# Tuning a minibinder against transcriptional coactivator p15 (PC4) C-terminal domain-containing protein

Target sequence: MPYDKGLDVETFKEVKEFNETRITIGVFSYNGGNKKLQLTRENLDQTGEWRFTKLGRMTKDEAKEIIPIMGRAIENM

Starting binder sequence: GEMDDDDDDDDDDEEIEKLLDQLDAAWGKLWELQDKDDAAGGEEAAKLKKEIEKVLDKIKKLMKKLEKKFEKES

In silico complex, binder last:
Amino acid sequence: MPYDKGLDVETFKEVKEFNETRITIGVFSYNGGNKKLQLTRENLDQTGEWRFTKLGRMTKDEAKEIIPIMGRAIENM
Amino acid sequence: GEMDDDDDDDDDDEEIEKLLDQLDAAWGKLWELQDKDDAAGGEEAAKLKKEIEKVLDKIKKLMKKLEKKFEKES
Repeated sequence: MPYDKGLDVETFKEVKEFNETRITIGVFSYNGGNKKLQLTRENLDQTGEWRFTKLGRMTKDEAKEIIPIMGRAIENM
Repeated sequence: GEMDDDDDDDDDDEEIEKLLDQLDAAWGKLWELQDKDDAAGGEEAAKLKKEIEKVLDKIKKLMKKLEKKFEKES
């Protein structure tokens, strides 16, 4: 069965914005599969559009904000 | 450093940076295992689930250590 986005269930999503970057914490399950923790990063480009990029190593300031959110997300797994 | 002048406060900053490095590595491993799990079936999926649980436990422990360090600084 080909990938069907309609079977991809999101059970947690929180977004935290820092100046010109933002991190989204999510929990997803595809077609009743195992729940997965997902962290993604977006950077604001010069045209004012958010672009997905590699998460990379979080800074201390980012971790202070993101770790409590990760804790809540993991509780939803 | 000097034997009679302990550098007590700097240890927390270094430890936080080390913990953040460890968290980054653990997250990278979790991401790889979850990506493999998307394609896996049967026995391989069960093995990956156990490995994912171990990495999630490591991530939770690192998060608790970091939270304690952050509480001390804030």

The site on this PC4 domain-containing protein combines a strand (K36 to L39), a loop around R57, and a helix carrying positively charged K60 and K64 and nonpolar I67, M70 and I74.

The 74-residue binder meets it with two helices. Helix 1 lays L20 against target R57 and K60, sets W27, L30 and Q34 along the strand, and offers acidic side chains to target K36, R57 and K60. Helix 2 rests M63, L66 and F70 on the target helix.

All structures and binding changes here come from computation, not experiment. Each mutant is built on and compared with the current lead, initially the starting binder. Mutations always refer to the binder.

## G28E, D37E and D38A

What happens when helix 1 takes G28E, D37E and D38A together?

Result: Affinity is expected to stay about the same, so the current lead stands. Both aspartates give up salt bridges with target K36. The longer E37 hydrogen-bonds to target N34 instead, and E28 just grazes target K54. Those salt bridges appear dispensable or replaceable.

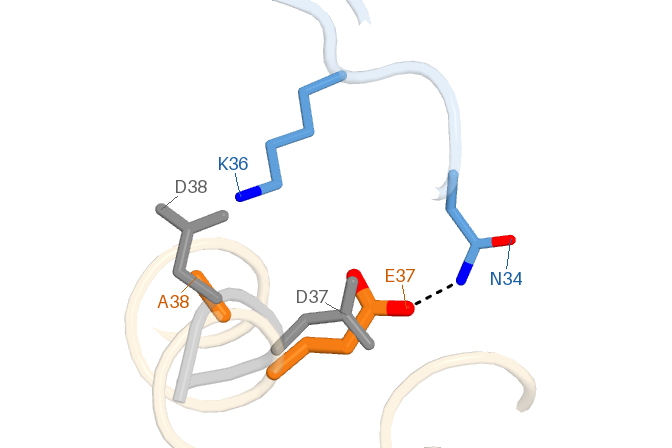
D37E and D38A near target N34 and K36, with old side chains in gray, new ones in orange and target residues in blue. Throughout, dashed lines are the polar contacts of just the one model drawn; the text goes by what most predictions agree on, which may be fewer bonds.

## L20W, K49L and F70L

How does the binder fare with L20W in helix 1 and K49L and F70L in helix 2?

Result: This mutant is expected to reduce affinity sharply and is dropped. W20 lies against target M58 and A63 instead of R57 and K60, while binder D13 and I16 lose their hold on target K60. The bulky ring may displace this stretch of helix. L49 settles against target N34, but L70 lacks the phenylalanine's contacts with target A63 and K64, another possible cost.

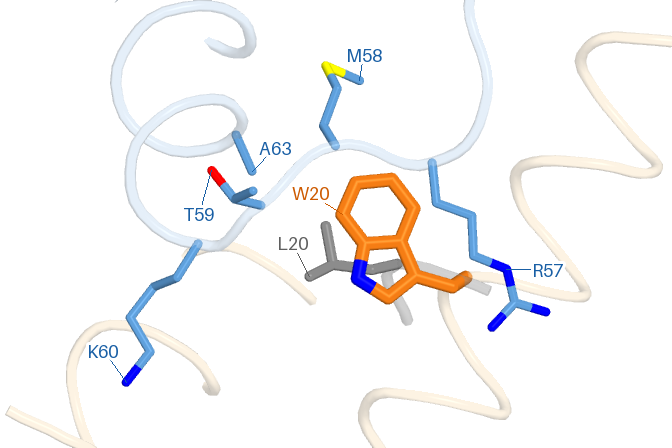
L20W among target R57, M58, T59, K60 and A63.

## E17D, D38A and K49E

What comes of rearranging the acidic groups with E17D, D38A and K49E?

Result: Little change in affinity is expected, and the mutations are not kept. The shorter D17 preserves both the salt bridge and the backbone hydrogen bond to target R57. A38 cannot pair with target K36, while E49 gains a hydrogen bond to target N34. These changes may be minor or may cancel.

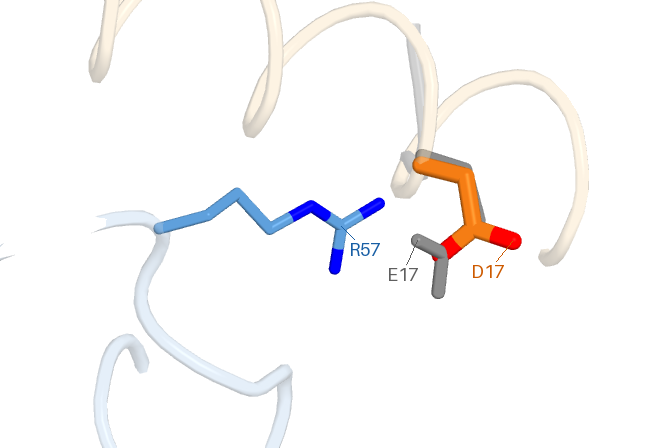
E17D beside target R57.

## W31F and K64R

Do the conservative swaps W31F in helix 1 and K64R in helix 2 matter?

Result: They are expected to leave affinity much as it is, so the current lead stays. F31 picks up a contact with target L55 as binder W27 loses it, which suggests that packing is merely redistributed. Binder position 64 has no lasting target contact with either side chain.

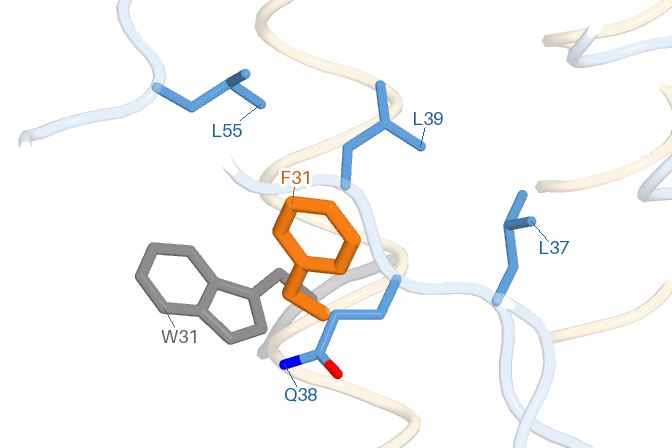
W31F with target L37, Q38, L39 and L55.

## E17M, Q34H and K60F

What follows from E17M and Q34H in helix 1, joined by K60F in helix 2?

Result: A large reduction in affinity is expected, and the mutant is set aside. Uncharged M17 loses the bonds to target R57. H34 still leans on target K36 but lacks glutamine's hydrogen bond to the backbone of target L37. F60 contacts target I74 as the lysine does, so the lost polar bonds are the likelier cause.

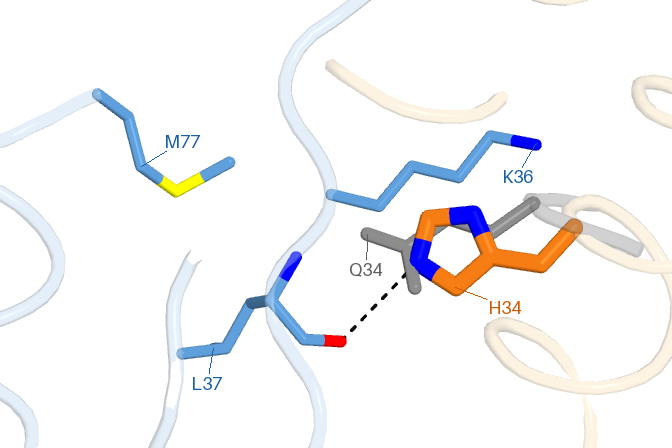
Q34H near target K36, L37 and M77.

## D24P, W27I and E53A

How does the interface respond to D24P and W27I in helix 1, with E53A in helix 2?

Result: Expected affinity holds roughly level, leaving the current lead in place. Proline often strains a helix, yet P24 simply contacts target G56 instead of R57. I27 keeps target L39 and L55 and trades target L37 and Q38 for M70, so a smaller nonpolar group seems adequate in this combination. Position 53 makes no stable target contact.

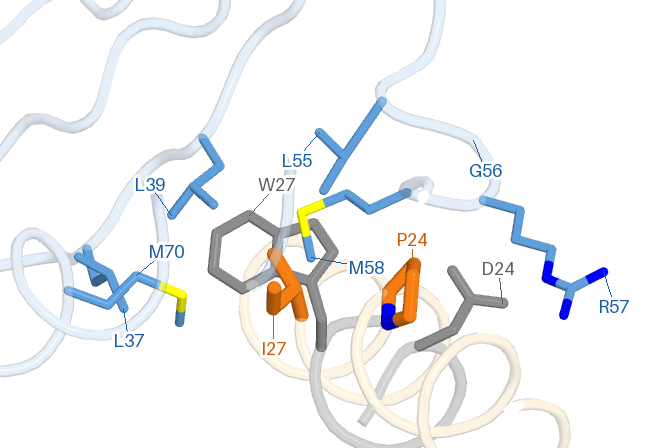
W27I and D24P among target L37, L39, L55, G56, R57, M58 and M70.

## L20W and D37L

What if L20W is paired with D37L, farther along helix 1?

Result: The pair is expected to reduce affinity greatly and is discarded. W20 again moves to target M58 and A63, and binder D13, I16 and E17 lose the same contacts as in the earlier L20W mutant. The new leucine exchanges a salt bridge with target K36 for contact with target N34. Since that bridge is lost harmlessly in another mutant, suspicion falls on the tryptophan.

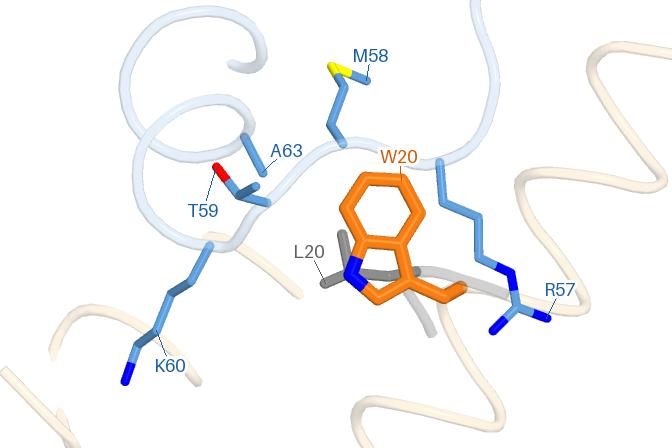
L20W with target R57, M58, T59, K60 and A63.

## E17Y and L56V

What is the effect of an aromatic ring from E17Y and a shorter helix 2 side chain from L56V?

Result: No real shift in affinity is expected, and neither is retained. Y17 gives up the salt bridge but lies across target R57, T59 and K60 and hydrogen-bonds to the backbone of that lysine, which may compensate. V56 no longer reaches target M77 and only brushes target I74.

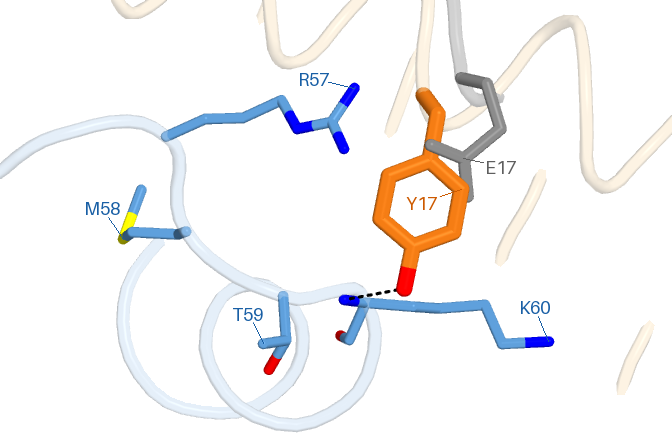
E17Y beside target R57, M58, T59 and K60.

## D24S and L66A

What happens when D24S and L66A trim a side chain on each helix?

Result: This is expected to reduce affinity, so the current lead remains. S24 stays against target R57 and adds a hydrogen bond to the backbone of target G56. However, A66 scarcely reaches target I67, and binder E17 loses its backbone hydrogen bond. Removing leucine's nonpolar cover from the target helix is a plausible cause.

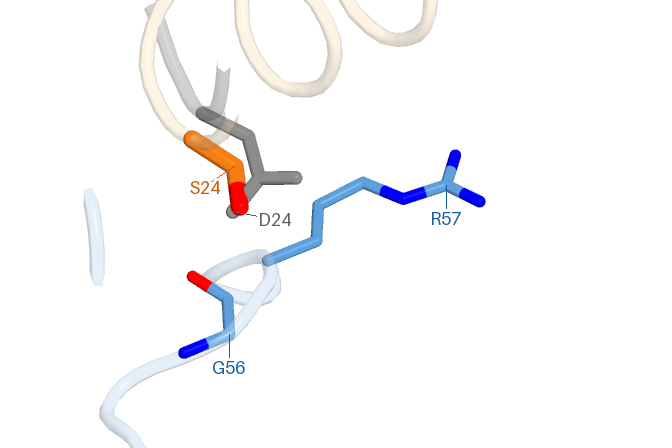
D24S next to target G56 and R57.

## D38E and K49Y

Does it matter if D38E and K49Y enlarge the side chains facing target K36 and N34?

Result: Affinity is expected to be essentially unchanged, and the mutant is not adopted. E38 keeps the negative charge and the salt bridge with target K36. Y49, like the lysine, only skims target N34.

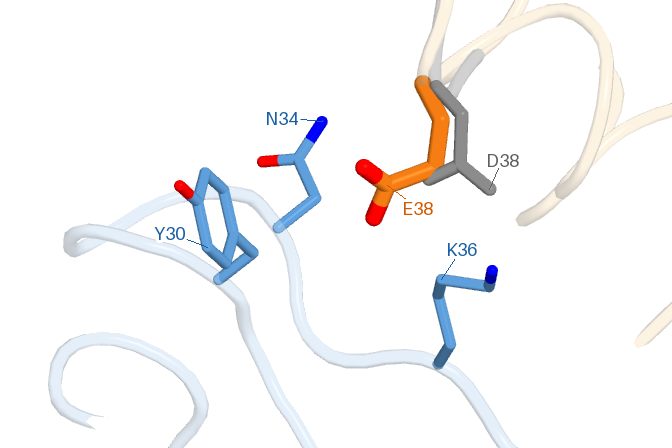
D38E with target Y30, N34 and K36.

## Q34L and K60M

How do the nonpolar replacements Q34L, facing the target strand, and K60M, facing target I74, perform?

Result: They are expected to reduce affinity severely and are left behind. The mutant cannot be placed reliably on the target, so its contacts are unknown. Chemistry offers a clue: leucine has no side-chain amide to hydrogen-bond with the backbone of target L37.

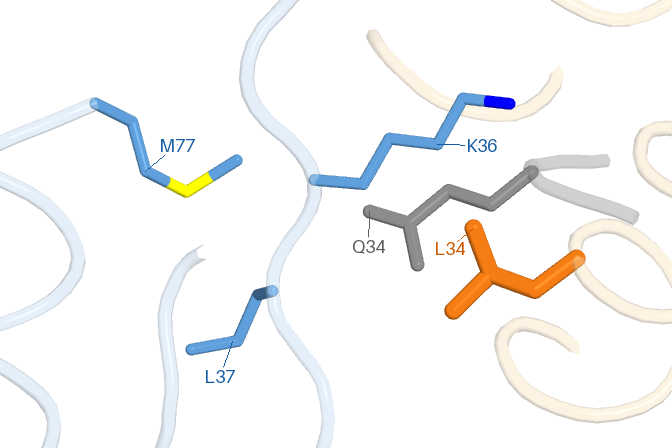
Q34L with target K36, L37 and M77.

## D21E and M63E

What do glutamates bring through D21E in helix 1 and M63E in helix 2?

Result: Reduced affinity is expected, and the current lead is unchanged. E21 maintains the salt bridge with target R57, although binder E17 loses its own. Whereas M63 spans target I67, M70 and I74, E63 holds only I67. A carboxylate is costly to bury and probably suits this greasy patch poorly.

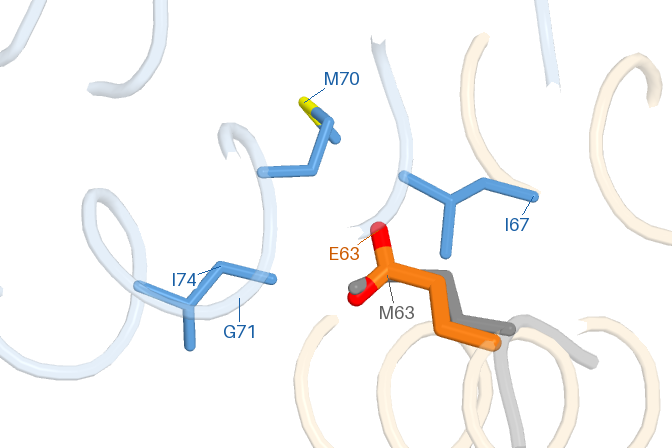
M63E facing target I67, M70, G71 and I74.

## D37E, K47R and I59M

What about D37E in helix 1 alongside K47R and I59M in helix 2?

Result: The combination is expected to enhance affinity and becomes the current lead. E37 swaps the salt bridge with target K36 for a hydrogen bond to target N34. M59 lightly touches target L37 as well as M70, binder L56 gains target I74, and R47 has no persistent target contact. Snugger packing may help, but no single mutation can be credited, and D37E also appears in a neutral mutant.

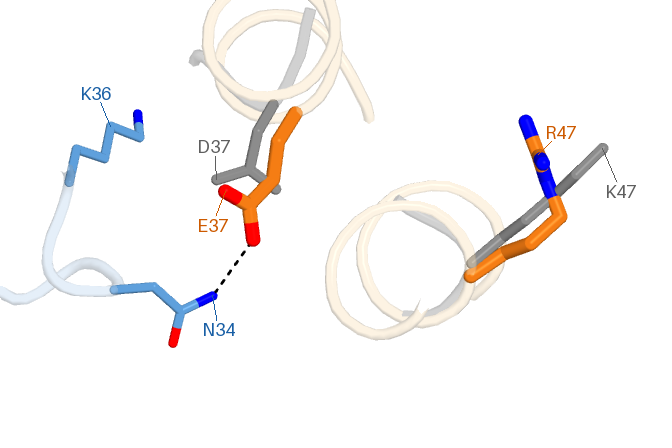
D37E and K47R, shown with target N34 and K36.

## L30F and L66A

What happens when L30F adds bulk on helix 1 and L66A removes it from helix 2?

Result: Expected affinity falls steeply, so neither is carried forward. F30 keeps target L37 and reaches M77, but binder W27 shifts off target L37 and Q38 toward M58 and M70, hinting at crowding. A66 again has little contact with target I67. Both mutants containing L66A lose ground, though neither isolates it.

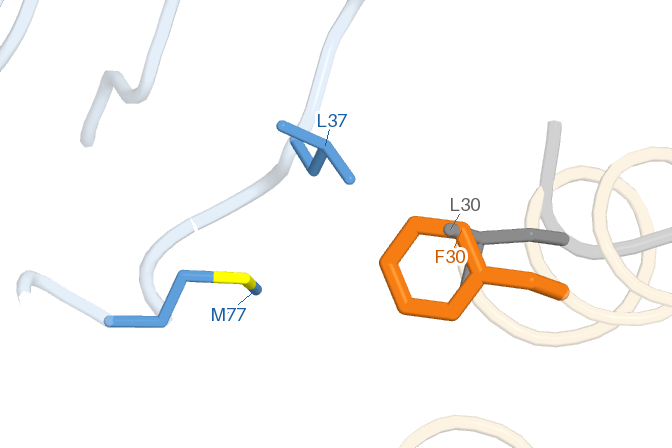
L30F near target L37 and M77.

## Q34L and L56Q

How does the binder respond when Q34L and L56Q exchange a glutamine and a leucine between its helices?

Result: The exchange is expected to reduce affinity drastically and is rejected. No trustworthy bound arrangement emerges, so any explanation is tentative. L34 cannot make glutamine's hydrogen bond to the target strand, and Q56 puts a polar group where leucine covers target I74 and M77.

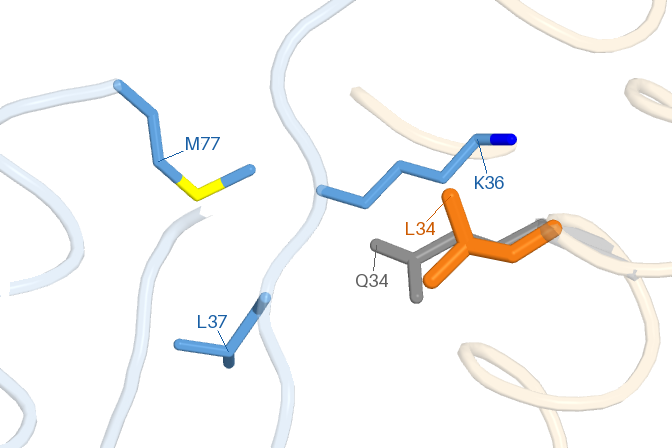
Q34L, with the mutant laid onto the current lead's pose, near target K36, L37 and M77.

## D24W and Q34D

What do D24W, opposite the target loop, and Q34D, opposite the strand, do together?

Result: They are expected to reduce affinity by a wide margin, and the current lead stands. W24 contacts target M58 instead of R57. The shorter D34 still touches target K36 but misses the backbone of target L37. Every mutant replacing Q34 fares very poorly, which suggests that this hydrogen bond matters, although other mutations always accompany the change.

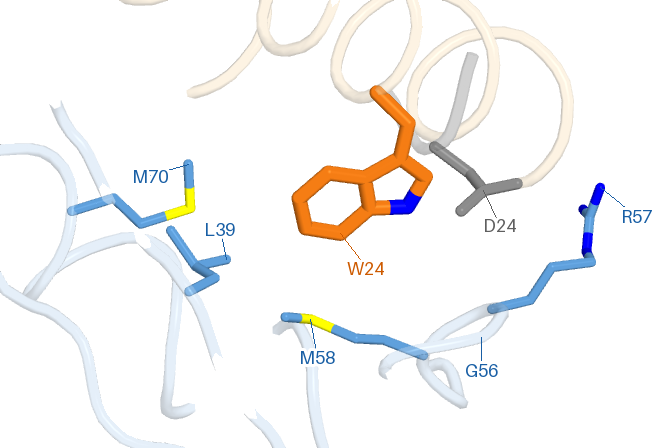
D24W among target L39, G56, R57, M58 and M70.

## D11S and K49H

What follows from D11S in the acidic start of helix 1 and K49H in helix 2?

Result: This mutant is expected to enhance affinity and takes over as the current lead. H49 keeps the lysine's packing against target N34 and adds a hydrogen bond, while position 11 has no steady partner on the target before or after. The new bond may contribute, but E49 forms one in a neutral mutant, so the contacts do not fully explain the gain.

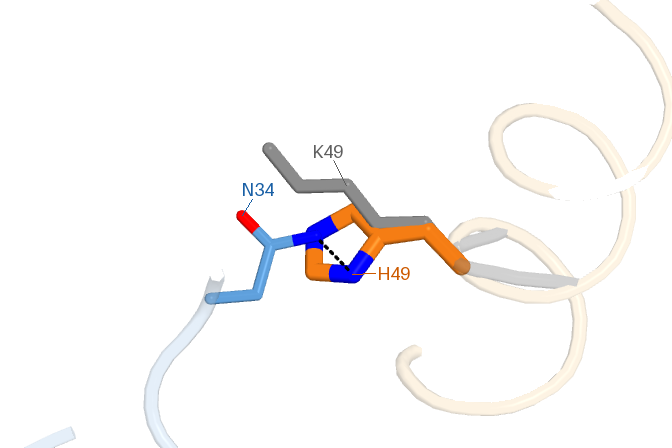
K49H beside target N34.

## The final design and what the target wants

The best design overall carries D11S, D37E, K47R, K49H and I59M. Its interface is modelled with confidence, and it is expected to bind more tightly than the starting binder.

Final sequence: GEMDDDDDDDSDDEEIEKLLDQLDAAWGKLWELQDKEDAAGGEEAARLHKEIEKVLDKMKKLMKKLEKKFEKES

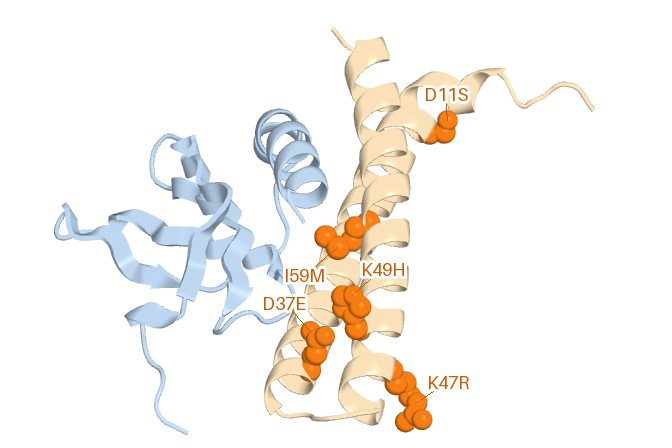
The whole final complex, with the target in pale blue, the binder in pale orange and side chains that differ from the start as orange spheres.

Along the target strand, the predictions favor glutamine at binder position 34, bonded to the backbone of target L37, with leucine at 30 and a nonpolar side chain at 27. They favor nonpolar L56, M63 and L66 over target I67, M70, I74 and M77, with binder F70 covering target A63. Near target R57 and K60, they favor a compact leucine at 20 among acidic neighbors, though tyrosine can serve at 17. Around target N34 and K36 the binder is freer to vary, and the best design offers N34 hydrogen bonds from E37 and H49.

Because every mutation is tested in company, lessons about single positions remain inferences. The predictions argue most consistently against replacing Q34, placing tryptophan at 20 or shrinking L66 to alanine, and more tentatively against a negative charge at 63 or phenylalanine at 30.